Fitting a nanobody to a Spo0A C-terminal domain protein

A largely helical surface that mixes carboxylates, aromatic rings and long basic side chains poses a chemical problem: a binder has to cover the nonpolar parts while compensating the polar groups for the water they lose. Here that surface belonged to a sporulation initiation factor Spo0A C-terminal domain-containing protein from Bacillota, and the binder was a 114-residue nanobody. All structures and outcomes were computational predictions about the interface, not measurements.

Target: MNHIYELPLALGIHATYKGYHFLVMALELTLEDDDRLLYVTKNLYPTVAHHYHTTIECVDRNLRTVVRNCWNSDQRNLLQNIASYPLKSCPTVTEFIDILHWHLRKKGF

Starting nanobody: QVQLVESGGGLVQAGGSLRLSCAASGSISSRSRWGWYRQAPGKQRELVAAITGAGIIYYADSVKGRFTLSRDNAKNTVYLQMNSLKPEDTAVYYCNVISRGEYWGQGTQVTVSS

Co-folded model of the target and the binder:
Amino acid sequence: MNHIYELPLALGIHATYKGYHFLVMALELTLEDDDRLLYVTKNLYPTVAHHYHTTIECVDRNLRTVVRNCWNSDQRNLLQNIASYPLKSCPTVTEFIDILHWHLRKKGF
Amino acid sequence: QVQLVESGGGLVQAGGSLRLSCAASGSISSRSRWGWYRQAPGKQRELVAAITGAGIIYYADSVKGRFTLSRDNAKNTVYLQMNSLKPEDTAVYYCNVISRGEYWGQGTQVTVSS
Repeated sequence: MNHIYELPLALGIHATYKGYHFLVMALELTLEDDDRLLYVTKNLYPTVAHHYHTTIECVDRNLRTVVRNCWNSDQRNLLQNIASYPLKSCPTVTEFIDILHWHLRKKGF
Repeated sequence: QVQLVESGGGLVQAGGSLRLSCAASGSISSRSRWGWYRQAPGKQRELVAAITGAGIIYYADSVKGRFTLSRDNAKNTVYLQMNSLKPEDTAVYYCNVISRGEYWGQGTQVTVSS
């Protein structure tokens, strides 16, 4: 079972990374309101940045880092499997969150 | 809670066009992920086109440039415009939506004669 907290870990995103915690909160926010997927920089990043007492730029940078690390790891195959469509290159942060969000929604979250 | 109804399938000559519709009943998110899949006899179901919650649109290589996916959120409906149809496009076409849960239509037959 891929819970909100476990799915990023399965993708090789360790809980010691700031990006892990940013990603988990981003997913929690989108699971409360799917419309937050539309413009993540405008609709997610400010809330995450405020909660962690940091900047939008820091949130973006750390999220980009964990996405790229996942893409460059053995866990790329898991990401491909859950995406429900072929990924031809490293996804953007928006695409990555979208993939994980709908995987969780498919599981009933 | 959600039912999907496909329509618009049928028999068409090669080179022709069809427009498939899939309407959802019940409450679905405007950010739901929609997909069209197809399955030809003896083959595995394949994804033809999808639109994600973030608005990313995917097309299978075999249909790029010929098929166009669109979404009308006000009507809870997606469309698949299929142009320049080929006999290899013959299949049952299934609509899929992921909202709170995953839902499938019953399928609509598309037959392209040579």

Numbering ran sequentially along each chain, not by an antibody scheme. In the starting model, CDR1 met target D34, D35, L38 and S84; CDR2 met target Y85, P86, E95 and D98; and CDR3 met target W102, R105 and K106. Every substitution was made in the nanobody, and each mutant was compared with the parent sequence, the best design up to that point.

1. In T52G+Y58F+R100S, the original T52 had hydrogen-bonded to target D98 and touched Y85, Y58 had rested on target Y85 and P86, and R100 had lain against target R105. The combination seemed highly unfavorable to predicted binding. No reliable bound arrangement emerged, so the loss of the threonine's hydrogen bond was only a possible cause.

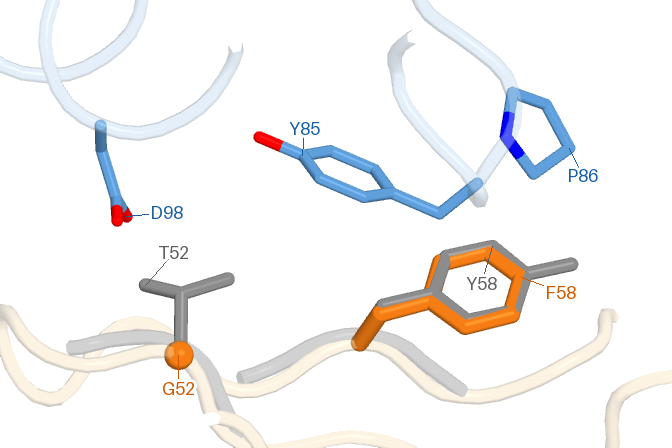
Y58F and T52G laid onto the parent's pose near target Y85, P86 and D98, with old side chains gray, new ones orange and target residues blue. These views use one predicted model apiece and draw its polar contacts as dashes; a bond that most other predictions lack is treated as absent in the text.

2. S30K+I56E+Y58F altered a serine hydrogen-bonded to target D35, an isoleucine against target E95, and the tyrosine on target Y85 and P86. With these substitutions, the modelled association deteriorated sharply. The nanobody could not be placed with confidence; a glutamate beside target E95 may have introduced repulsion.

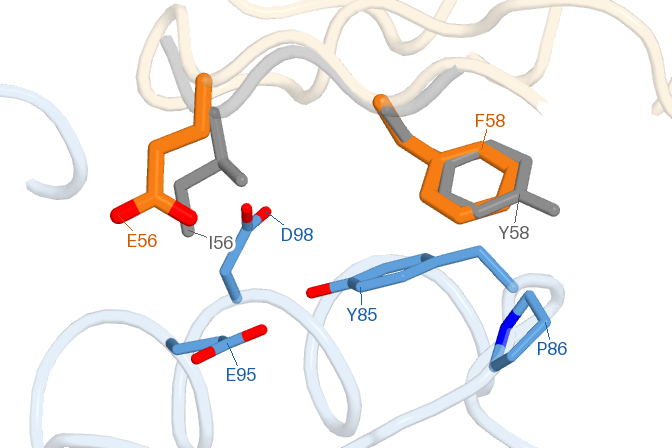
Y58F and I56E laid onto the parent's pose, with target Y85, P86, E95 and D98.

3. R33I+Y58F+R100K changed R33, which had hydrogen-bonded to target S84, including its backbone, along with the tyrosine on target Y85 and P86 and the arginine beside target R105. Of parent and mutant, the better predicted binder was the parent by far. The mutant's contacts were unresolved, although an isoleucine side chain could not have supplied those hydrogen bonds.

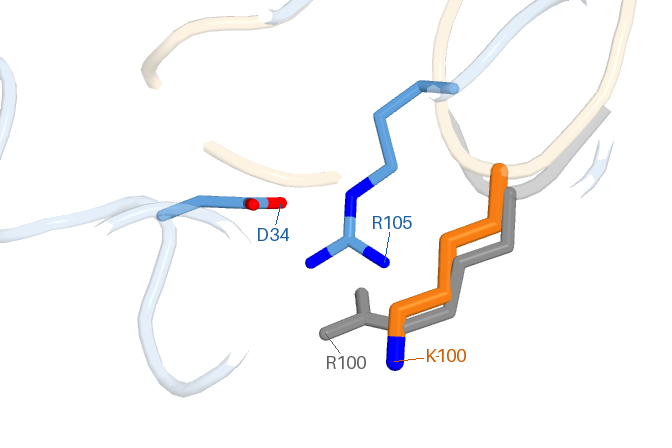
R100K, with target D34 and R105.

4. Y58K+I98R+G101F replaced the ring on target Y85 and P86, an isoleucine against target W102 and K106, and a glycine whose backbone bonded to that of target R105. In their presence, computed binding appeared greatly diminished. No dependable complex was obtained. Placing arginine near target R105 and K106 may have crowded positive charges.

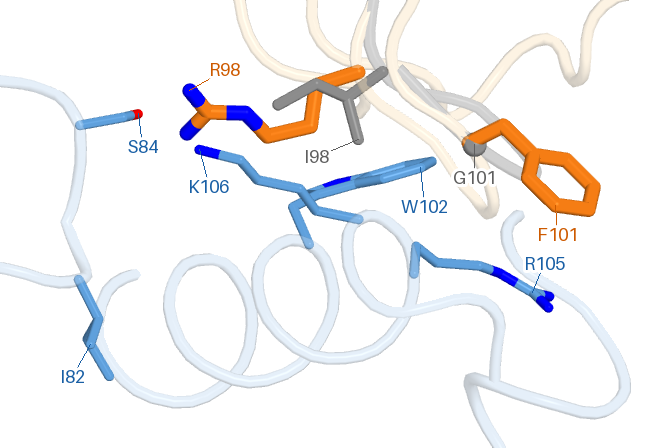
I98R and G101F laid onto the parent's pose, with target I82, S84, W102, R105 and K106.

5. S32P+R33W+S99V exchanged the arginine bonded to target S84 and two marginal serines: S32 had grazed target W102, and S99 target W102 and R105. The substitutions strengthened predicted binding, and this mutant became the parent sequence. W33 lay against target S84 and W102, while P32 and V99 remained peripheral. I98 gained contact with target R105, and R100 with target G108 and F109. Meanwhile R31 left target D34, T52 left target Y85, and A54 lost its backbone bond to target D98. The broad indole plausibly suited this aromatic patch, but its contribution was not isolated.

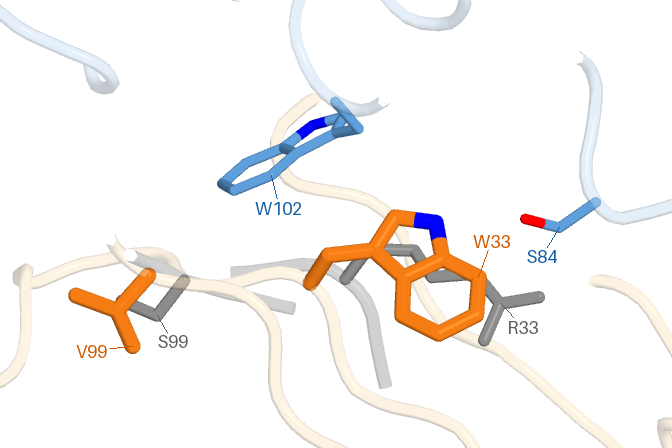
R33W and S99V, with target S84 and W102.

6. Before S29T+P32F+R100Y, S29 had hydrogen-bonded to target D34, P32 had skimmed target W102, and R100, near target R105, had touched G108 and F109 and bonded to the latter's backbone. Placed in the parent sequence, the set seemed unfavorable to modelled binding. T29 and F32 hardly reached the target and Y100 leaned only on target R105, though R31 regained target D34. The lost hydrogen bonds probably outweighed that recovery.

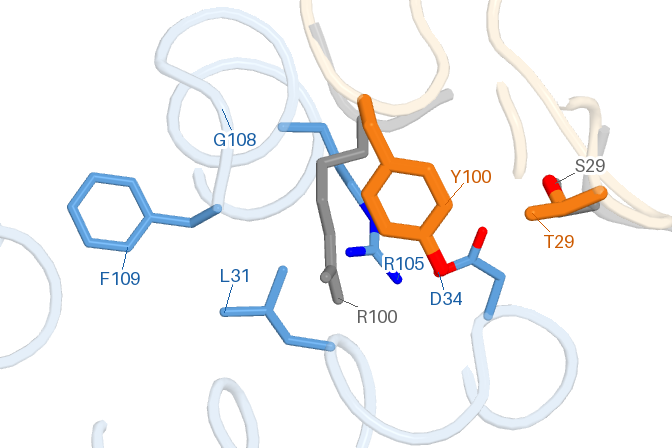
R100Y and S29T, with target L31, D34, R105, G108 and F109.

7. Y58R+I98L+G101Y changed the tyrosine on target Y85 and P86, the isoleucine against target W102, R105 and K106, and the glycine paired with the backbone of target R105. Predicted association deteriorated severely. Without a trustworthy placement, loss of the aromatic ring could not be distinguished from disturbance of CDR3.

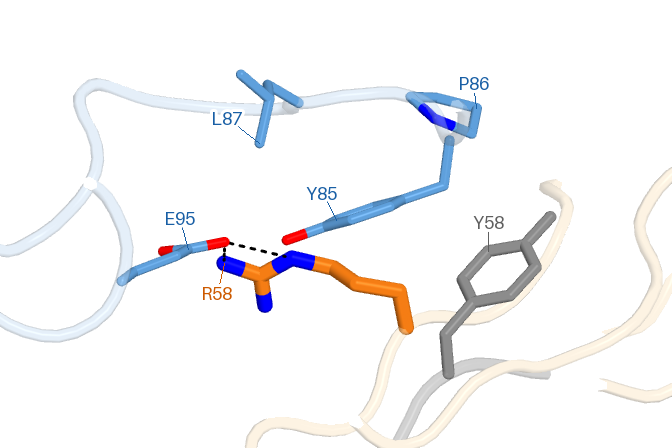
Y58R, with target Y85, P86, L87 and E95.

8. S29K+T52M+R100N replaced side chains hydrogen-bonded to target D34, D98 and the F109 backbone, respectively. Of the two sequences, the parent was expected to bind better. K29 found no steady partner, M52 touched target Y85, and N100 bonded to target R105. S30 switched from target D35 to D34, and A54 lost contact with target D98. Methionine could not replace the threonine hydroxyl, which may explain part of the decline.

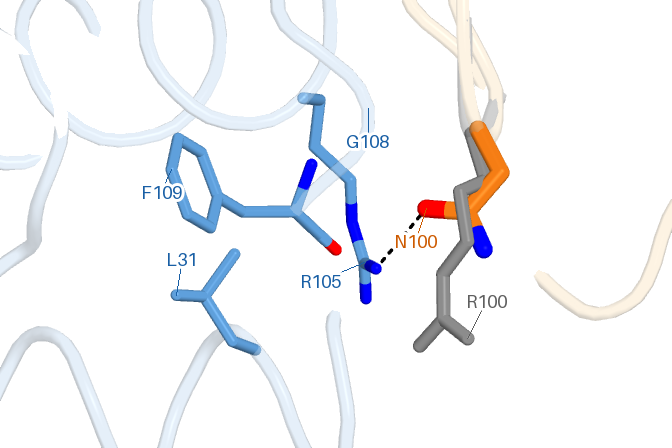
R100N, with target L31, R105, G108 and F109.

9. S30H+I98Q+R100Y altered the serine bonded to target D35, the isoleucine on target W102, R105 and K106, and the arginine reaching target G108 and F109. With these present, predicted binding appeared much diminished. The bound geometry was uncertain, but a polar amide may have been a poor replacement for isoleucine against a ring and the hydrocarbon stems of basic residues.

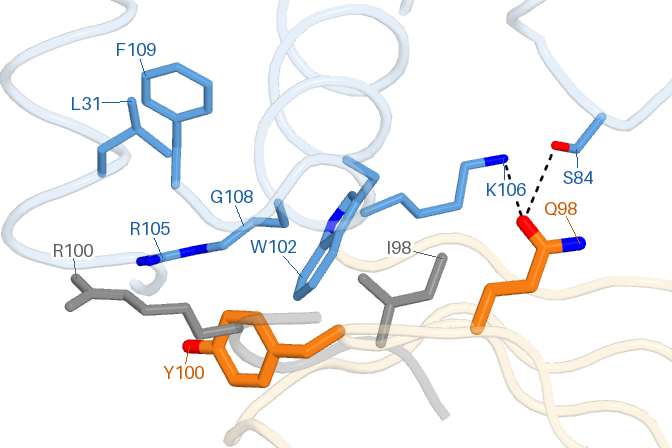
R100Y and I98Q, with target L31, S84, W102, R105, K106, G108 and F109.

10. S29A+G53E+G101H replaced the serine bonded to target D34, a glycine lightly touching target L38, D98 and W102, and the glycine bonded to target R105. The substitutions greatly weakened computed binding and yielded no convincing complex. E53 may have brought both bulk and negative charge too near target D98.

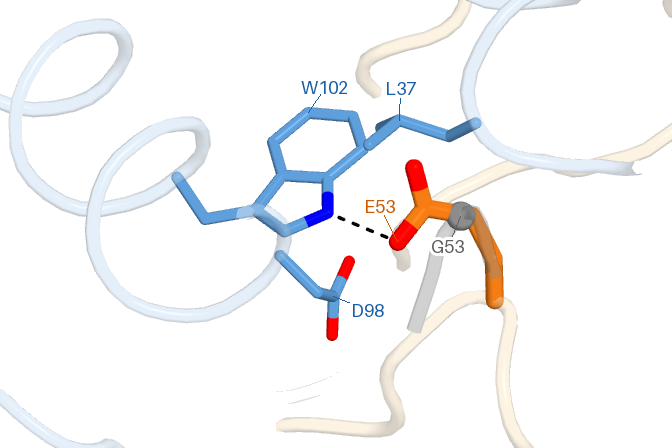
G53E, with target L37, D98 and W102.

11. S29I+S30H+V99A changed the serines bonded to target D34 and D35 and the valine grazing target W102 and R105. The combination seemed highly favorable to predicted binding and was carried into the parent sequence. I29 rested on target D34 and R105. H30 kept a hydrogen bond to target D35 and also lay against it, and the backbones of H30 and R31 both bonded to target D34. R31 also regained its packing there and T52 met target W102, while R100 lost its hold on target G108 and F109. CDR1 had probably settled so that its main chain could satisfy the carboxylate, although no single substitution could be credited.

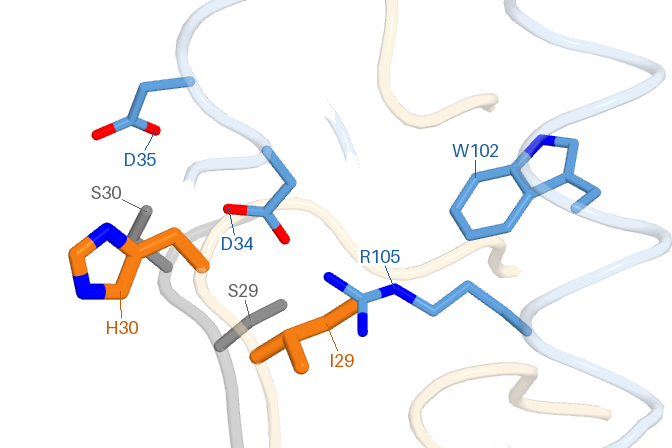
S30H and S29I, with target D34, D35, W102 and R105.

12. I29Y+Y58W+R100S altered the isoleucine on target D34 and R105, the tyrosine on target Y85 and P86, and an arginine now merely near target R105. Modelled association deteriorated markedly. Both new rings kept their predecessors' partners, Y29 added a hydrogen bond to target R105, and R31 formed a salt bridge with target D35; S100 made little contact. However, H30 and R31 lost their backbone bonds to target D34, and H30 its packing on target D35, suggesting that the fit of CDR1 mattered more than the added polar contacts.

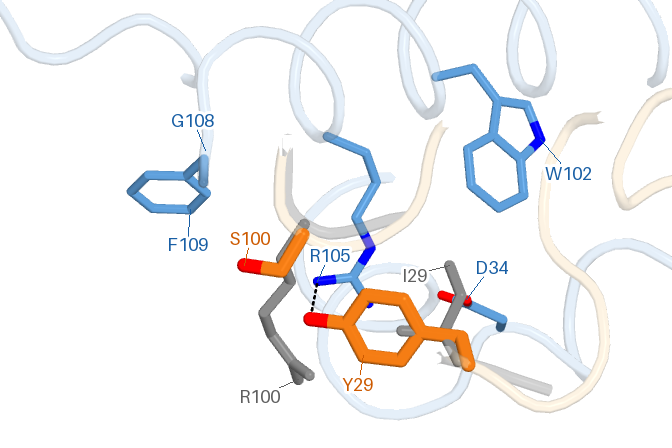
I29Y and R100S, with target D34, W102, R105, G108 and F109.

13. Before I29S+T52G+A99S, I29 had covered target D34 and R105, T52 had bonded to target D98 and touched W102, and A99 had brushed target R105. Between parent and mutant, the predictions strongly preferred the parent. S29 recovered its bond to target D34, but the backbone bonds from H30 and R31 disappeared, and G52 and S99 scarcely met the target. Isoleucine may therefore have helped position CDR1, though removing the threonine could also have been costly.

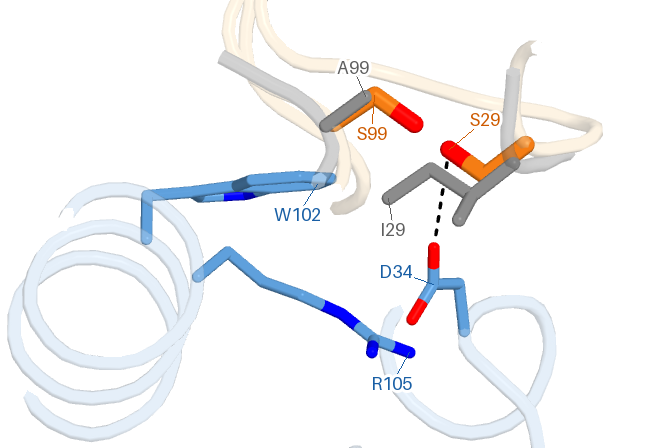
I29S and A99S, with target D34, W102 and R105.

14. W33R+Y58F+R100S replaced the tryptophan now spanning target S84, Y85 and W102, the tyrosine on target Y85 and P86, and the arginine near target R105. In this mutant, computed binding appeared sharply reduced. R33 retained only target W102, which T52 no longer touched. F58 preserved the tyrosine's packing, and S100 was marginal. Poorer coverage of the aromatic patch was a likely cause.

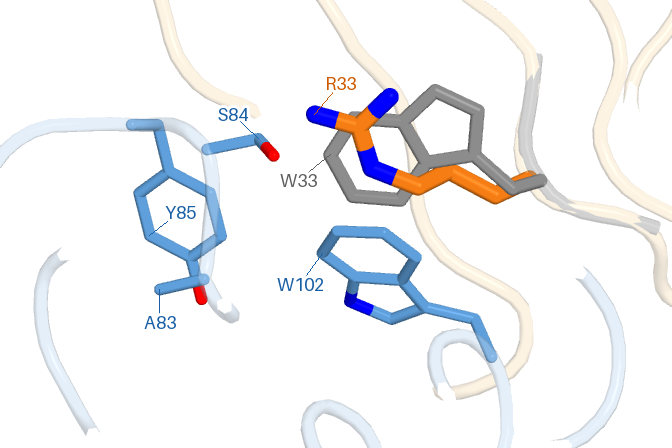
W33R, with target A83, S84, Y85 and W102.

15. P32S+W33R+R100G changed a proline without a steady partner, the tryptophan on target S84, Y85 and W102, and the arginine near target R105. Together they weakened predicted binding substantially. R33 bonded to target S84 and touched W102, while S32 and G100 made only glancing contact. R31 gained a salt bridge to target D35, but the CDR1 backbone bonds to target D34 were lost. As in mutant 12, that salt bridge apparently did not compensate.

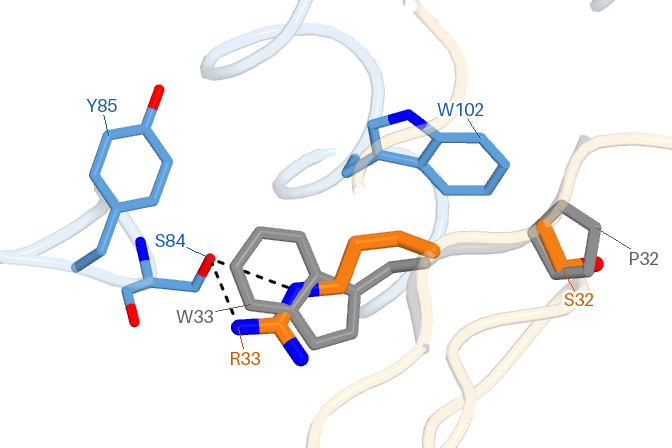
W33R and P32S, with target S84, Y85 and W102.

16. G53Y+I98L+R100K replaced a glycine just reaching target L37 and D98, the isoleucine on target W102, R105 and K106, and the arginine near target R105. In the parent sequence, these changes seemed very unfavorable to modelled binding. There were no reliable contacts to explain this, though tyrosine may have lacked room at position 53.

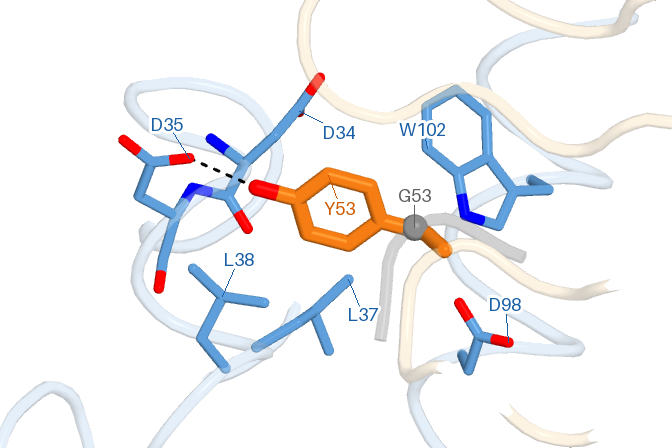
G53Y, with target D34, D35, L37, L38, D98 and W102.

17. I29P+G53E+G101N altered the isoleucine on target D34 and R105, the glycine near target L37 and D98, and the glycine bonded to target R105. Predicted association deteriorated steeply, and the nanobody's position was left uncertain. Adding proline and removing glycines may have restricted the backbones of all three loops.

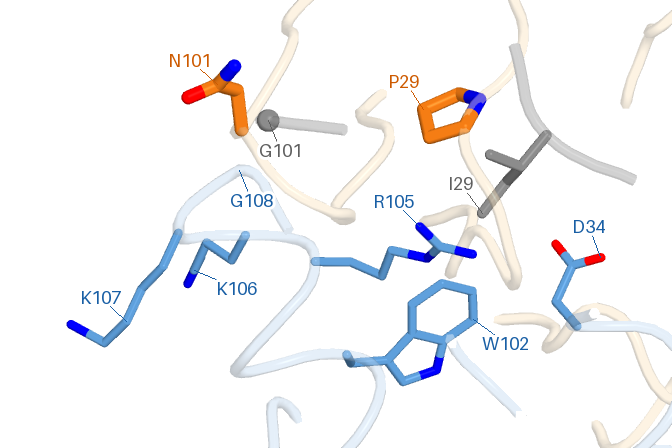
I29P and G101N laid onto the parent's pose, with target D34, W102, R105, K106, K107 and G108.

The best design overall was mutant 11, which carried S29I+S30H+S32P+R33W+S99A relative to the start. Its predicted binding was far better than that of the starting nanobody, and its interface was modelled with confidence.

Final nanobody: QVQLVESGGGLVQAGGSLRLSCAASGSIIHRPWWGWYRQAPGKQRELVAAITGAGIIYYADSVKGRFTLSRDNAKNTVYLQMNSLKPEDTAVYYCNVIARGEYWGQGTQVTVSS

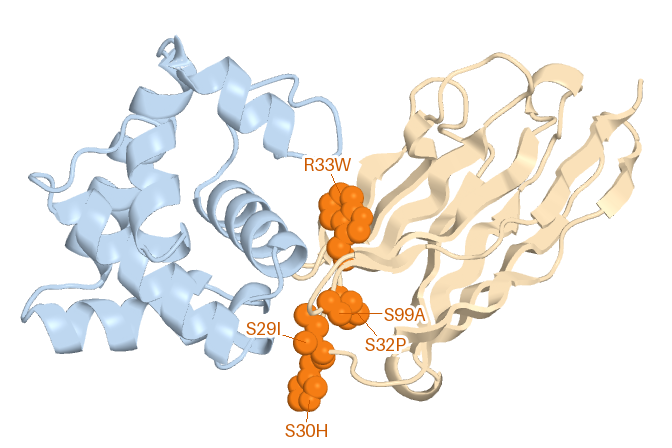
The whole final complex, with the target pale blue, the nanobody pale orange and side chains differing from the start as orange spheres.

The predictions favored a CDR1 that offered the backbone of positions 30 and 31 to target D34, with a branched hydrophobic residue at 29, histidine at 30 against target D35, and tryptophan at 33 across target S84, Y85 and W102. In CDR2 they favored a small hydroxyl-bearing residue at 52 for target D98, glycine at 53, and tyrosine at 58 over target Y85 and P86. In CDR3 they favored isoleucine at 98 against target W102, R105 and K106, and glycine at 101 for backbone pairing with target R105. Salt bridges from nanobody D61 and E102 to target K88 and K106 persisted but were never varied.

Because substitutions always came in groups, these preferences remained inferences. Every mutant that changed nanobody T52, G53, Y58, I98, R100 or G101 fared worse, even though R100 sat near a like charge. On balance, the predictions favored avoiding acidic side chains near target E95 and D98, bulk in place of the interface glycines, polar replacements for nanobody W33 or I98, and new side-chain bonds gained at the expense of the CDR1 backbone's hold on target D34.